# Nanobody substitutions against a Nonlabens PadR family regulator

The target is a PadR family transcriptional regulator from unclassified Nonlabens.

Target sequence: MSNNQLYRGSLTTIILRLLEQEGKMYGYEITQKVKEITGGRMDIKEGALYPSLHKLQTEGHLTVAAEKVENRIRKYYSLTPQGKKQTLTMLSELREYMENMQAITNPKLAF

Starting nanobody, numbered sequentially along the chain: QVQLVESGGGLAQAGGSLRLSCAASGRGFEDYVTAWFRQPPGKEREFVAAGSFSGRITYYADSVKGRFTISRDNAKNTVYLQMNSLKPEDTAVYYCAANDVLFLFLGIRNYYWGQGTQVTVSS

Predicted starting complex, target first:
Amino acid sequence: MSNNQLYRGSLTTIILRLLEQEGKMYGYEITQKVKEITGGRMDIKEGALYPSLHKLQTEGHLTVAAEKVENRIRKYYSLTPQGKKQTLTMLSELREYMENMQAITNPKLAF
Amino acid sequence: QVQLVESGGGLAQAGGSLRLSCAASGRGFEDYVTAWFRQPPGKEREFVAAGSFSGRITYYADSVKGRFTISRDNAKNTVYLQMNSLKPEDTAVYYCAANDVLFLFLGIRNYYWGQGTQVTVSS
Repeated sequence: MSNNQLYRGSLTTIILRLLEQEGKMYGYEITQKVKEITGGRMDIKEGALYPSLHKLQTEGHLTVAAEKVENRIRKYYSLTPQGKKQTLTMLSELREYMENMQAITNPKLAF
Repeated sequence: QVQLVESGGGLAQAGGSLRLSCAASGRGFEDYVTAWFRQPPGKEREFVAAGSFSGRITYYADSVKGRFTISRDNAKNTVYLQMNSLKPEDTAVYYCAANDVLFLFLGIRNYYWGQGTQVTVSS
């Protein structure tokens, strides 16, 4: 199974969390940050990134603004209030899930 | 992001105790698991202790089990390491570390680190 298939269900979650943490980001910046935080294990390709951004935008979770930077037009993405709420709900559910799993399994696997 | 600042280090005698604190600033401290690492002189950084999001679940390196206790106070955004029965081999720079719940769920160990606090244990 390729790394792309393993993270597809997680990509929208990662995007939401990064935007919640950073405020706004453009597409390449997102790919570089994911590569950085995963130590290179997740190398999101633009072919997977932009459909996910479009989906989140269509669902009302993020918005886009164009900015001119160094003679280039860059699209910056940020969370809407709905996107922020979705992200906080996801984090709460993950905390509960992880706490329960740590209580049941070997805590070494949770750190 | 979260920023971590350790304090409470210093000089102790063998058999003594120290309590380290790690103040977290920034948002979402509850979204991080926490850990302590240490770097003895001339050695690589090594794991000491870790705690879950509530602090209820803990894990310790064999070398410190029964002597050290990790805890956290989410209301104060603080992580503690109570170090009892100190030994000269506990001499190290101690680092507080935190990992995001999402990254932990994904199997990503990308810790945020404090700057460290020196602990020196003399015989």

All structures and outcomes here are computed predictions, untested by experiment.

## Asp100Tyr, Leu102Tyr and Arg109Lys

These three CDR3 substitutions are predicted to destabilize the complex severely, and the starting design remains the incumbent. In that design, Asp100 forms a salt bridge with target Arg17 and a hydrogen bond with target Gln21. Leu102 rests against target Thr13, Ile14, Arg17 and Leu94, and Arg109 hydrogen-bonds to the backbone of target Phe111. The candidate cannot be placed reliably, so no single cause can be assigned.

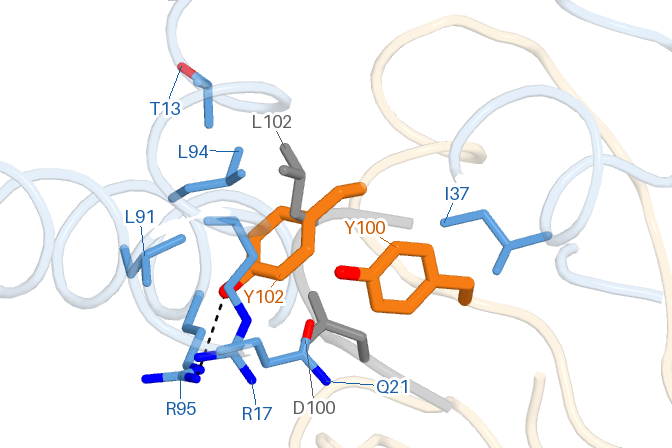
Leu102Tyr and Asp100Tyr near target Thr13, Arg17, Gln21 and Leu94, with old side chains gray, new ones orange and target residues blue. In every panel, a dashed line is a polar contact in that particular model; only those that persist from model to model count as bonds in the text.

## Leu102Ser

Relative to the incumbent, Leu102Ser does essentially nothing to predicted binding and is not kept. Serine only grazes the target helices that leucine packs against, and binder Asp31 and Leu104 lose contact with target Leu91 and Ala110, respectively. The leucine's hydrophobic bulk appears dispensable.

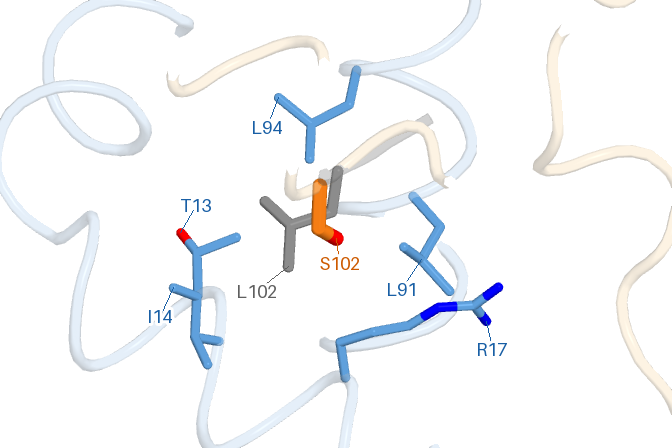
Leu102Ser with target Thr13, Ile14, Arg17, Leu91 and Leu94.

## Ser54Ala, Leu104Pro and Asn110Asp

Per the model, this combination probably lowers affinity sharply, and it is discarded. In the incumbent, CDR2 Ser54 hydrogen-bonds to target Glu99 through both side chain and backbone. In CDR3, Leu104 lies against target Met98, Ala110 and Phe111, and Asn110 against target Ile37. No dependable pose emerges. Proline could distort the loop, and a charge beside isoleucine could be costly, but the effects are confounded.

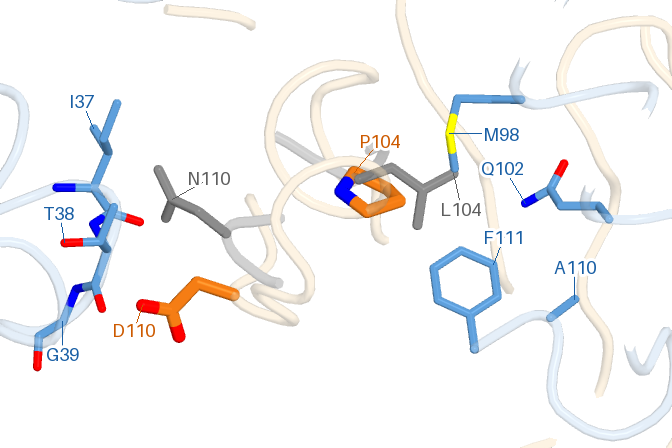
Leu104Pro and Asn110Asp with target Ile37, Met98, Ala110 and Phe111.

## Ser52Gly

Ser52Gly, in CDR2, leaves the modelled stability of the complex about unchanged, so the incumbent stands. Glycine gives up the serine's hydrogen bond to target Glu99 and makes only marginal contact. Binder Ser54 and Arg56 also engage that glutamate, which may make the bond redundant.

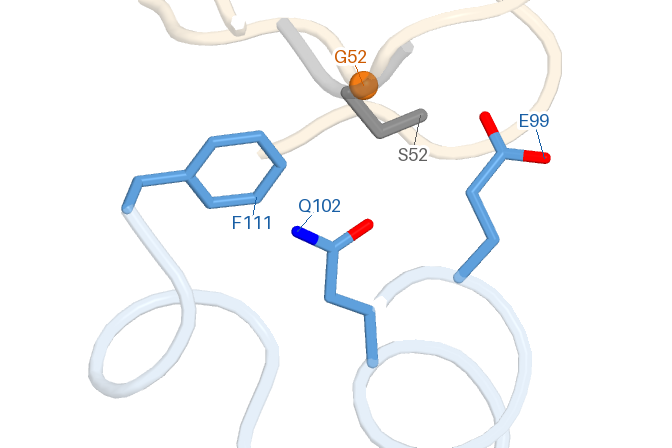
Ser52Gly with target Glu99, Gln102 and Phe111.

## Thr34Leu

The Thr34Leu candidate is expected to bind much as the incumbent does and is set aside. This CDR1 threonine just brushes target Phe111, and leucine makes no persistent target contact, so the added hydrophobic surface seems to go unused.

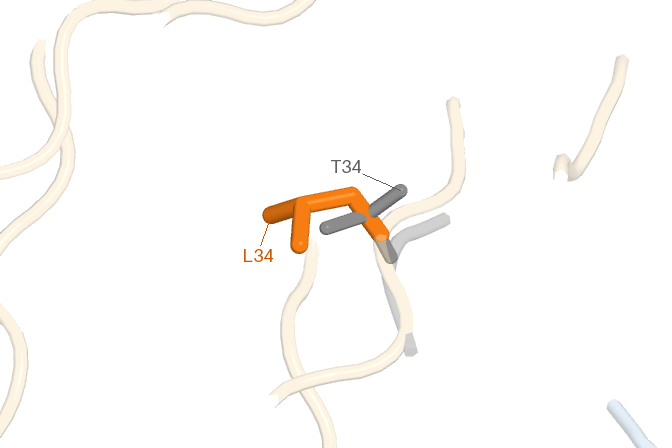
Thr34Leu, with no target residue close enough to be drawn.

## Ser52His

The model suggests that Ser52His does not appreciably alter affinity, and it is not adopted. Histidine trades the hydrogen bond to target Glu99 for one to the backbone of target Ala110, and leans on target Glu99 and Gln102. With glycine also tolerated, position 52 appears permissive.

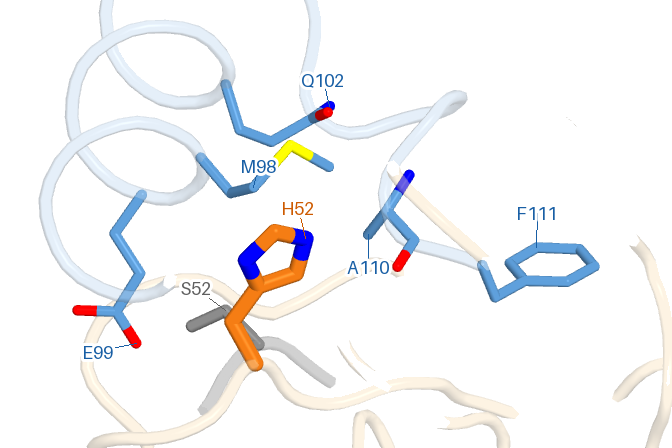
Ser52His with target Glu99, Gln102, Ala110 and Phe111.

## Leu104Ser

Leu104Ser leaves the predicted complex about as stable as before, and the incumbent is retained. Leucine's packing against target Met98, Ala110 and Phe111 dwindles to faint contact with the first two. This CDR3 position evidently does not need a hydrophobic side chain.

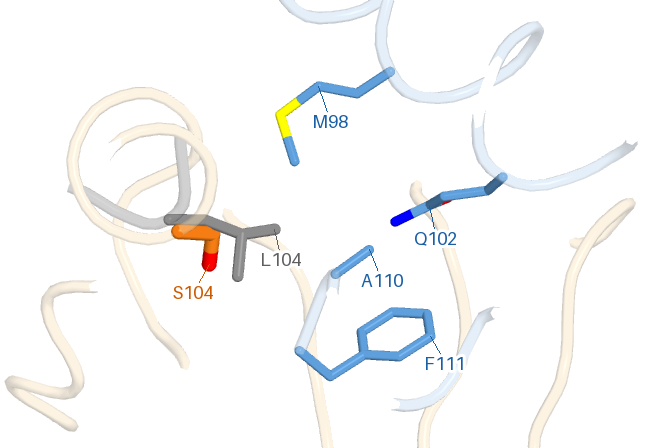
Leu104Ser with target Met98, Gln102, Ala110 and Phe111.

## Tyr59Phe, Asp100Arg and Leu102Phe

This candidate greatly reduces predicted binding and is dropped. It removes the hydroxyl from CDR2 Tyr59, which lies against target Lys108, enlarges position 102, and reverses the charge that pairs with target Arg17. No trustworthy pose results. Repulsion between the arginines is plausible, as is crowding at 102; both sites also change in the first candidate.

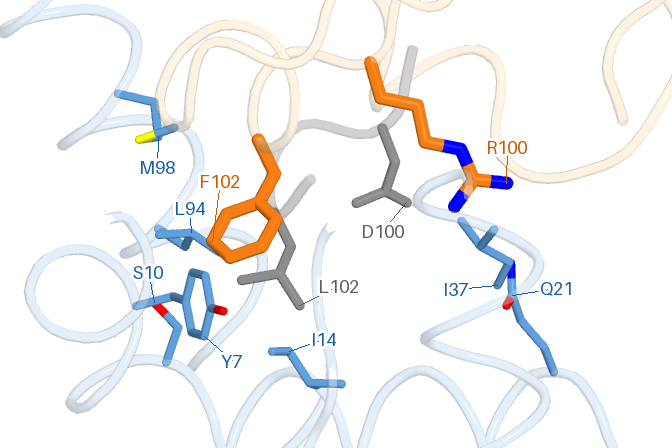
Leu102Phe and Asp100Arg with target Ser10, Ile14, Gln21 and Leu94.

## Gly51Phe

Gly51Phe, in CDR2, probably lowers affinity according to the model and is not carried forward. Like glycine, phenylalanine scarcely reaches target Phe111, but other contacts shift. Binder Ile57 loses target Gln102 and Ala103, and binder Asp31 approaches the like-charged target Glu20. A new salt bridge from binder Arg56 to target Glu96 apparently does not compensate. The ring may disturb how CDR2 sits.

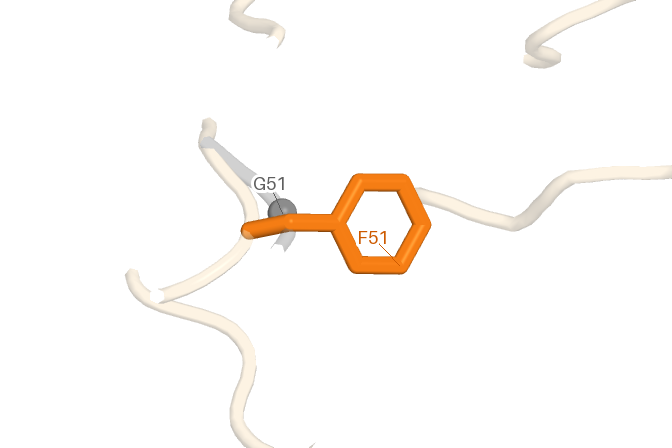
Gly51Phe, with the old binder laid onto the new pose and no target residue close enough to be drawn.

## Phe103Trp, Leu104Arg and Asn110Tyr

Together, these CDR3 substitutions are predicted to stabilize the complex, and the candidate becomes the incumbent. Trp103 keeps phenylalanine's contact with target Ile37 and extends to target Ile14, a hydrophobic surface suited to a larger ring. Arg104 retains leucine's packing partners and adds a hydrogen bond to the backbone of target Ala110. Tyr110 still touches target Ile37 and now packs against and hydrogen-bonds to target Glu36. Any of these could contribute to the gain.

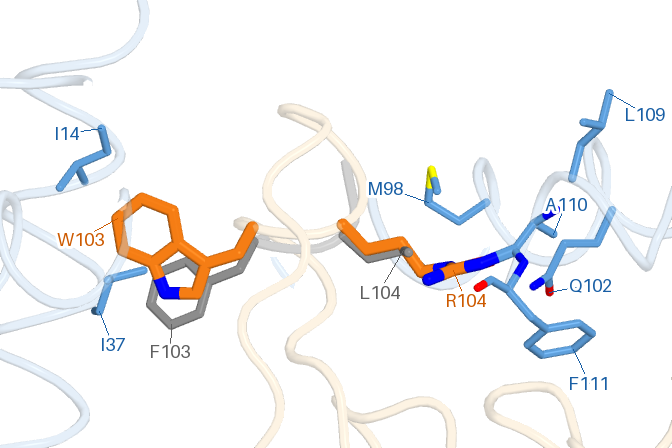
Leu104Arg and Phe103Trp with target Ile14, Ile37, Met98, Ala110 and Phe111.

## Tyr110Ser

Against the new incumbent, Tyr110Ser makes little difference to computed binding, and tyrosine stays. Serine keeps the contact with target Ile37 but loses target Glu36, while binder Trp103 gains target Thr38. The preceding improvement may therefore rest more on positions 103 and 104, whose contributions remain unseparated.

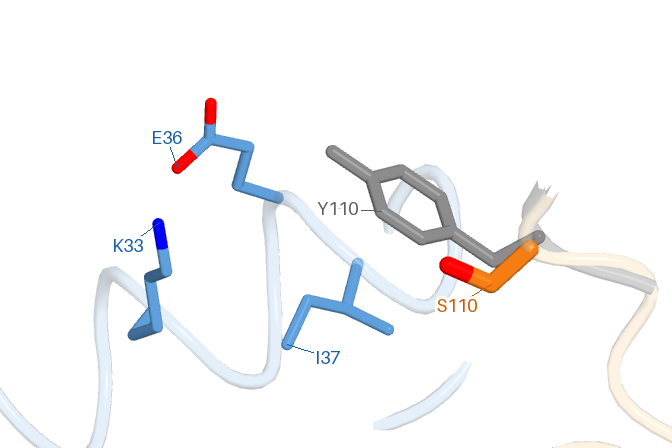
Tyr110Ser with target Lys33, Glu36 and Ile37.

## Asp100His, Leu106Arg and Ile108Leu

Per the model, these CDR3 substitutions probably weaken affinity drastically, and none is kept. The incumbent's Asp100 pairs with target Arg17, Leu106 contacts target Ile14, and Ile108 covers target Ile37 and Thr38. The candidate has no reliable pose. Arginine may suit the nonpolar Ile14 poorly. However, this is the third collapse that involves replacing Asp100, which implicates the aspartate without isolating it.

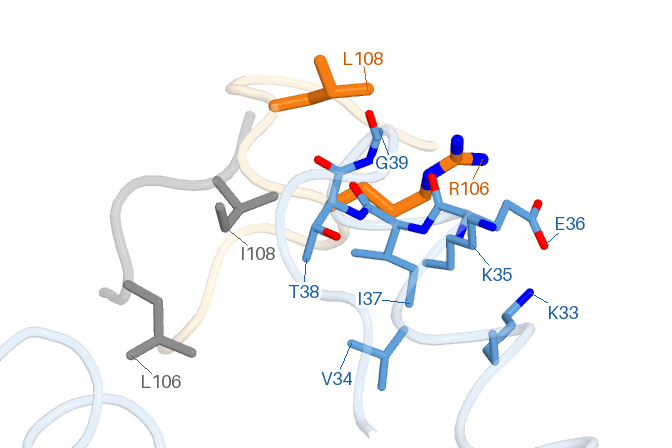
Leu106Arg and Ile108Leu, with the variant laid onto the earlier design's pose, near target Val34, Glu36, Ile37 and Thr38.

## Ser54Ala

Alone, Ser54Ala leaves the modelled complex essentially as stable as the incumbent, which is retained. Alanine loses the side-chain hydrogen bond to target Glu99 but preserves the backbone one and packs against that residue. Although the background now differs, this points to Leu104Pro or Asn110Asp as the likelier cause of the earlier collapse involving Ser54Ala.

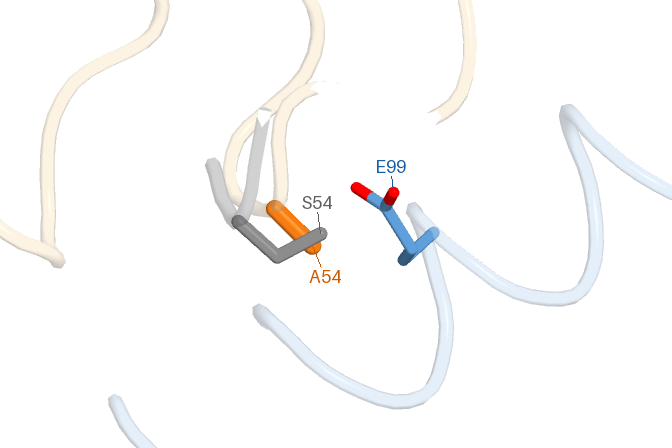
Ser54Ala with target Glu99.

## Phe53Asp

Phe53Asp, in CDR2, reduces predicted binding and is rejected. Phenylalanine packs against Arg95 and Met98 on a target helix and makes a backbone hydrogen bond to target Glu99. Aspartate loses these interactions and puts a negative charge near the glutamate; the backbone bond from binder Ser54 also disappears. Lost packing and repulsion probably both contribute.

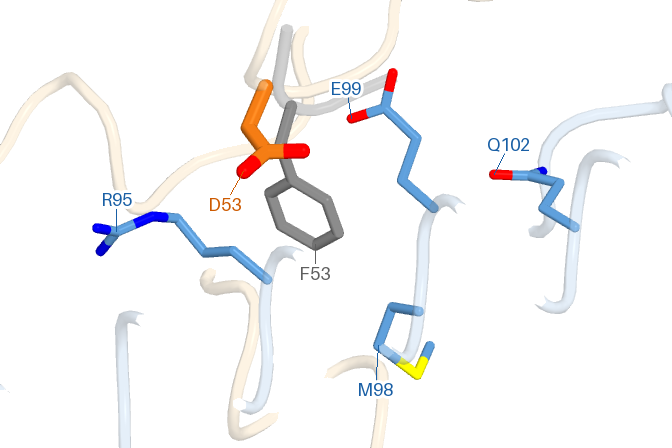
Phe53Asp with target Arg95, Met98, Glu99 and Gln102.

## Phe53Trp

The model indicates that Phe53Trp probably lowers affinity, so phenylalanine stays. Tryptophan keeps target Arg95 but loses target Met98 and the backbone bond to target Glu99. Binder Arg104 also loses target Met98, and binder Ile57 leaves target Pro107. Aromatic character alone seems insufficient, and the site may fit the smaller ring better.

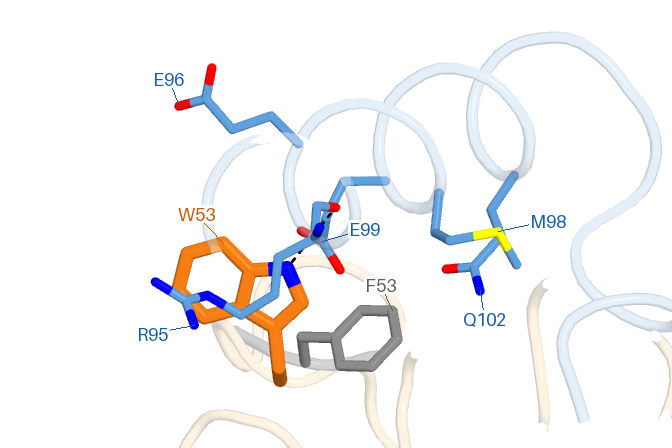
Phe53Trp with target Arg95, Glu96, Met98 and Glu99.

## Asn99Glu

Asn99Glu, in the binder's CDR3, is predicted to stabilize the complex and yields a new incumbent. Neither side chain makes sustained contact with the target. Elsewhere, binder Trp103 gains target Thr38, while binder Arg104 and Tyr111 lose their interactions with target Phe111. These contacts do not explain the gain, though an indirect effect on loop shape or charge is possible.

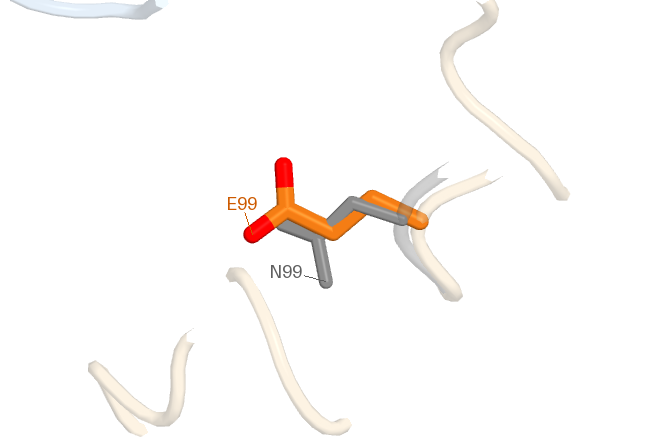
Asn99Glu, with no target residue close enough to be drawn.

## Arg109Trp

Relative to that incumbent, Arg109Trp weakens computed binding and is not adopted. This CDR3 arginine lightly touches target Arg41 and Phe111, and tryptophan is similarly peripheral, near target Ile37 and Arg41. Binder Trp103 loses target Thr38, binder Tyr110 loses its packing on target Glu36, and binder Gln1 loses a hydrogen bond to target Lys33. The bulky ring may unsettle its neighbors.

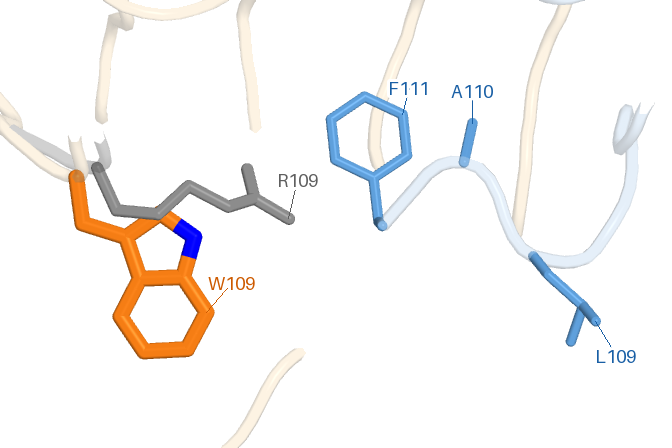
Arg109Trp with target Leu109, Ala110 and Phe111.

## Final design

The best design overall carries Asn99Glu, Phe103Trp, Leu104Arg and Asn110Tyr. It is predicted to bind far better than the starting nanobody, with moderate confidence in the modelled interface.

Final sequence: QVQLVESGGGLAQAGGSLRLSCAASGRGFEDYVTAWFRQPPGKEREFVAAGSFSGRITYYADSVKGRFTISRDNAKNTVYLQMNSLKPEDTAVYYCAAEDVLWRFLGIRYYYWGQGTQVTVSS

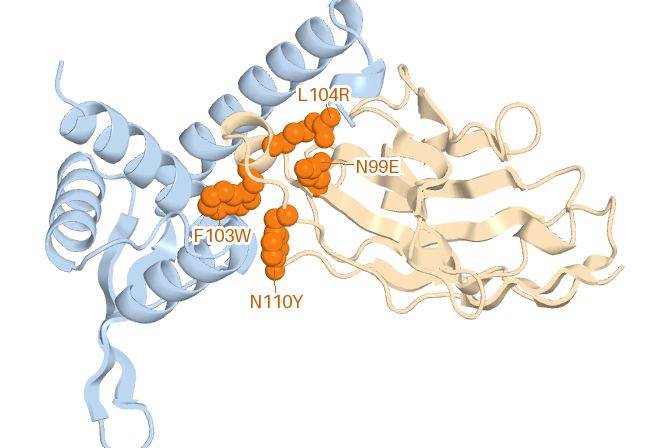
The whole final complex, with the target pale blue, the binder pale orange and side chains that differ from the start as orange spheres.

## What the target wants from a binder

The predictions favor a largely hydrophobic CDR3 laid against the target's helices, with a polar anchor. Binder Trp103 spans target Ile14, Val34, Ile37 and Thr38, supported by binder Leu106 and Ile108. Binder Val101 and Phe105, neither of them varied, cover the surface around target Leu94. An acidic residue at binder position 100 complements target Arg17 and Gln21, and binder Arg104 reaches the backbone of target Ala110. The evidence for Asp100, Trp103 and Arg104 comes only from combined substitutions, whereas glutamate at binder position 99 is favored on its own, without a direct contact.

In CDR2, the predictions favor phenylalanine at 53, against target Arg95 and Met98, with backbone hydrogen bonds and binder Arg56 engaging target Glu99. Binder positions 34, 52, 54, 102, 104 and 110 each tolerate at least one single substitution with little predicted effect, so a visible contact is not always a necessary one.

The predictions disfavor aspartate or tryptophan at binder position 53, phenylalanine at 51 and tryptophan at 109. Less certainly, they also argue against replacing Asp100, placing an aromatic ring at 102, or introducing proline at 104, arginine at 106 or aspartate at 110.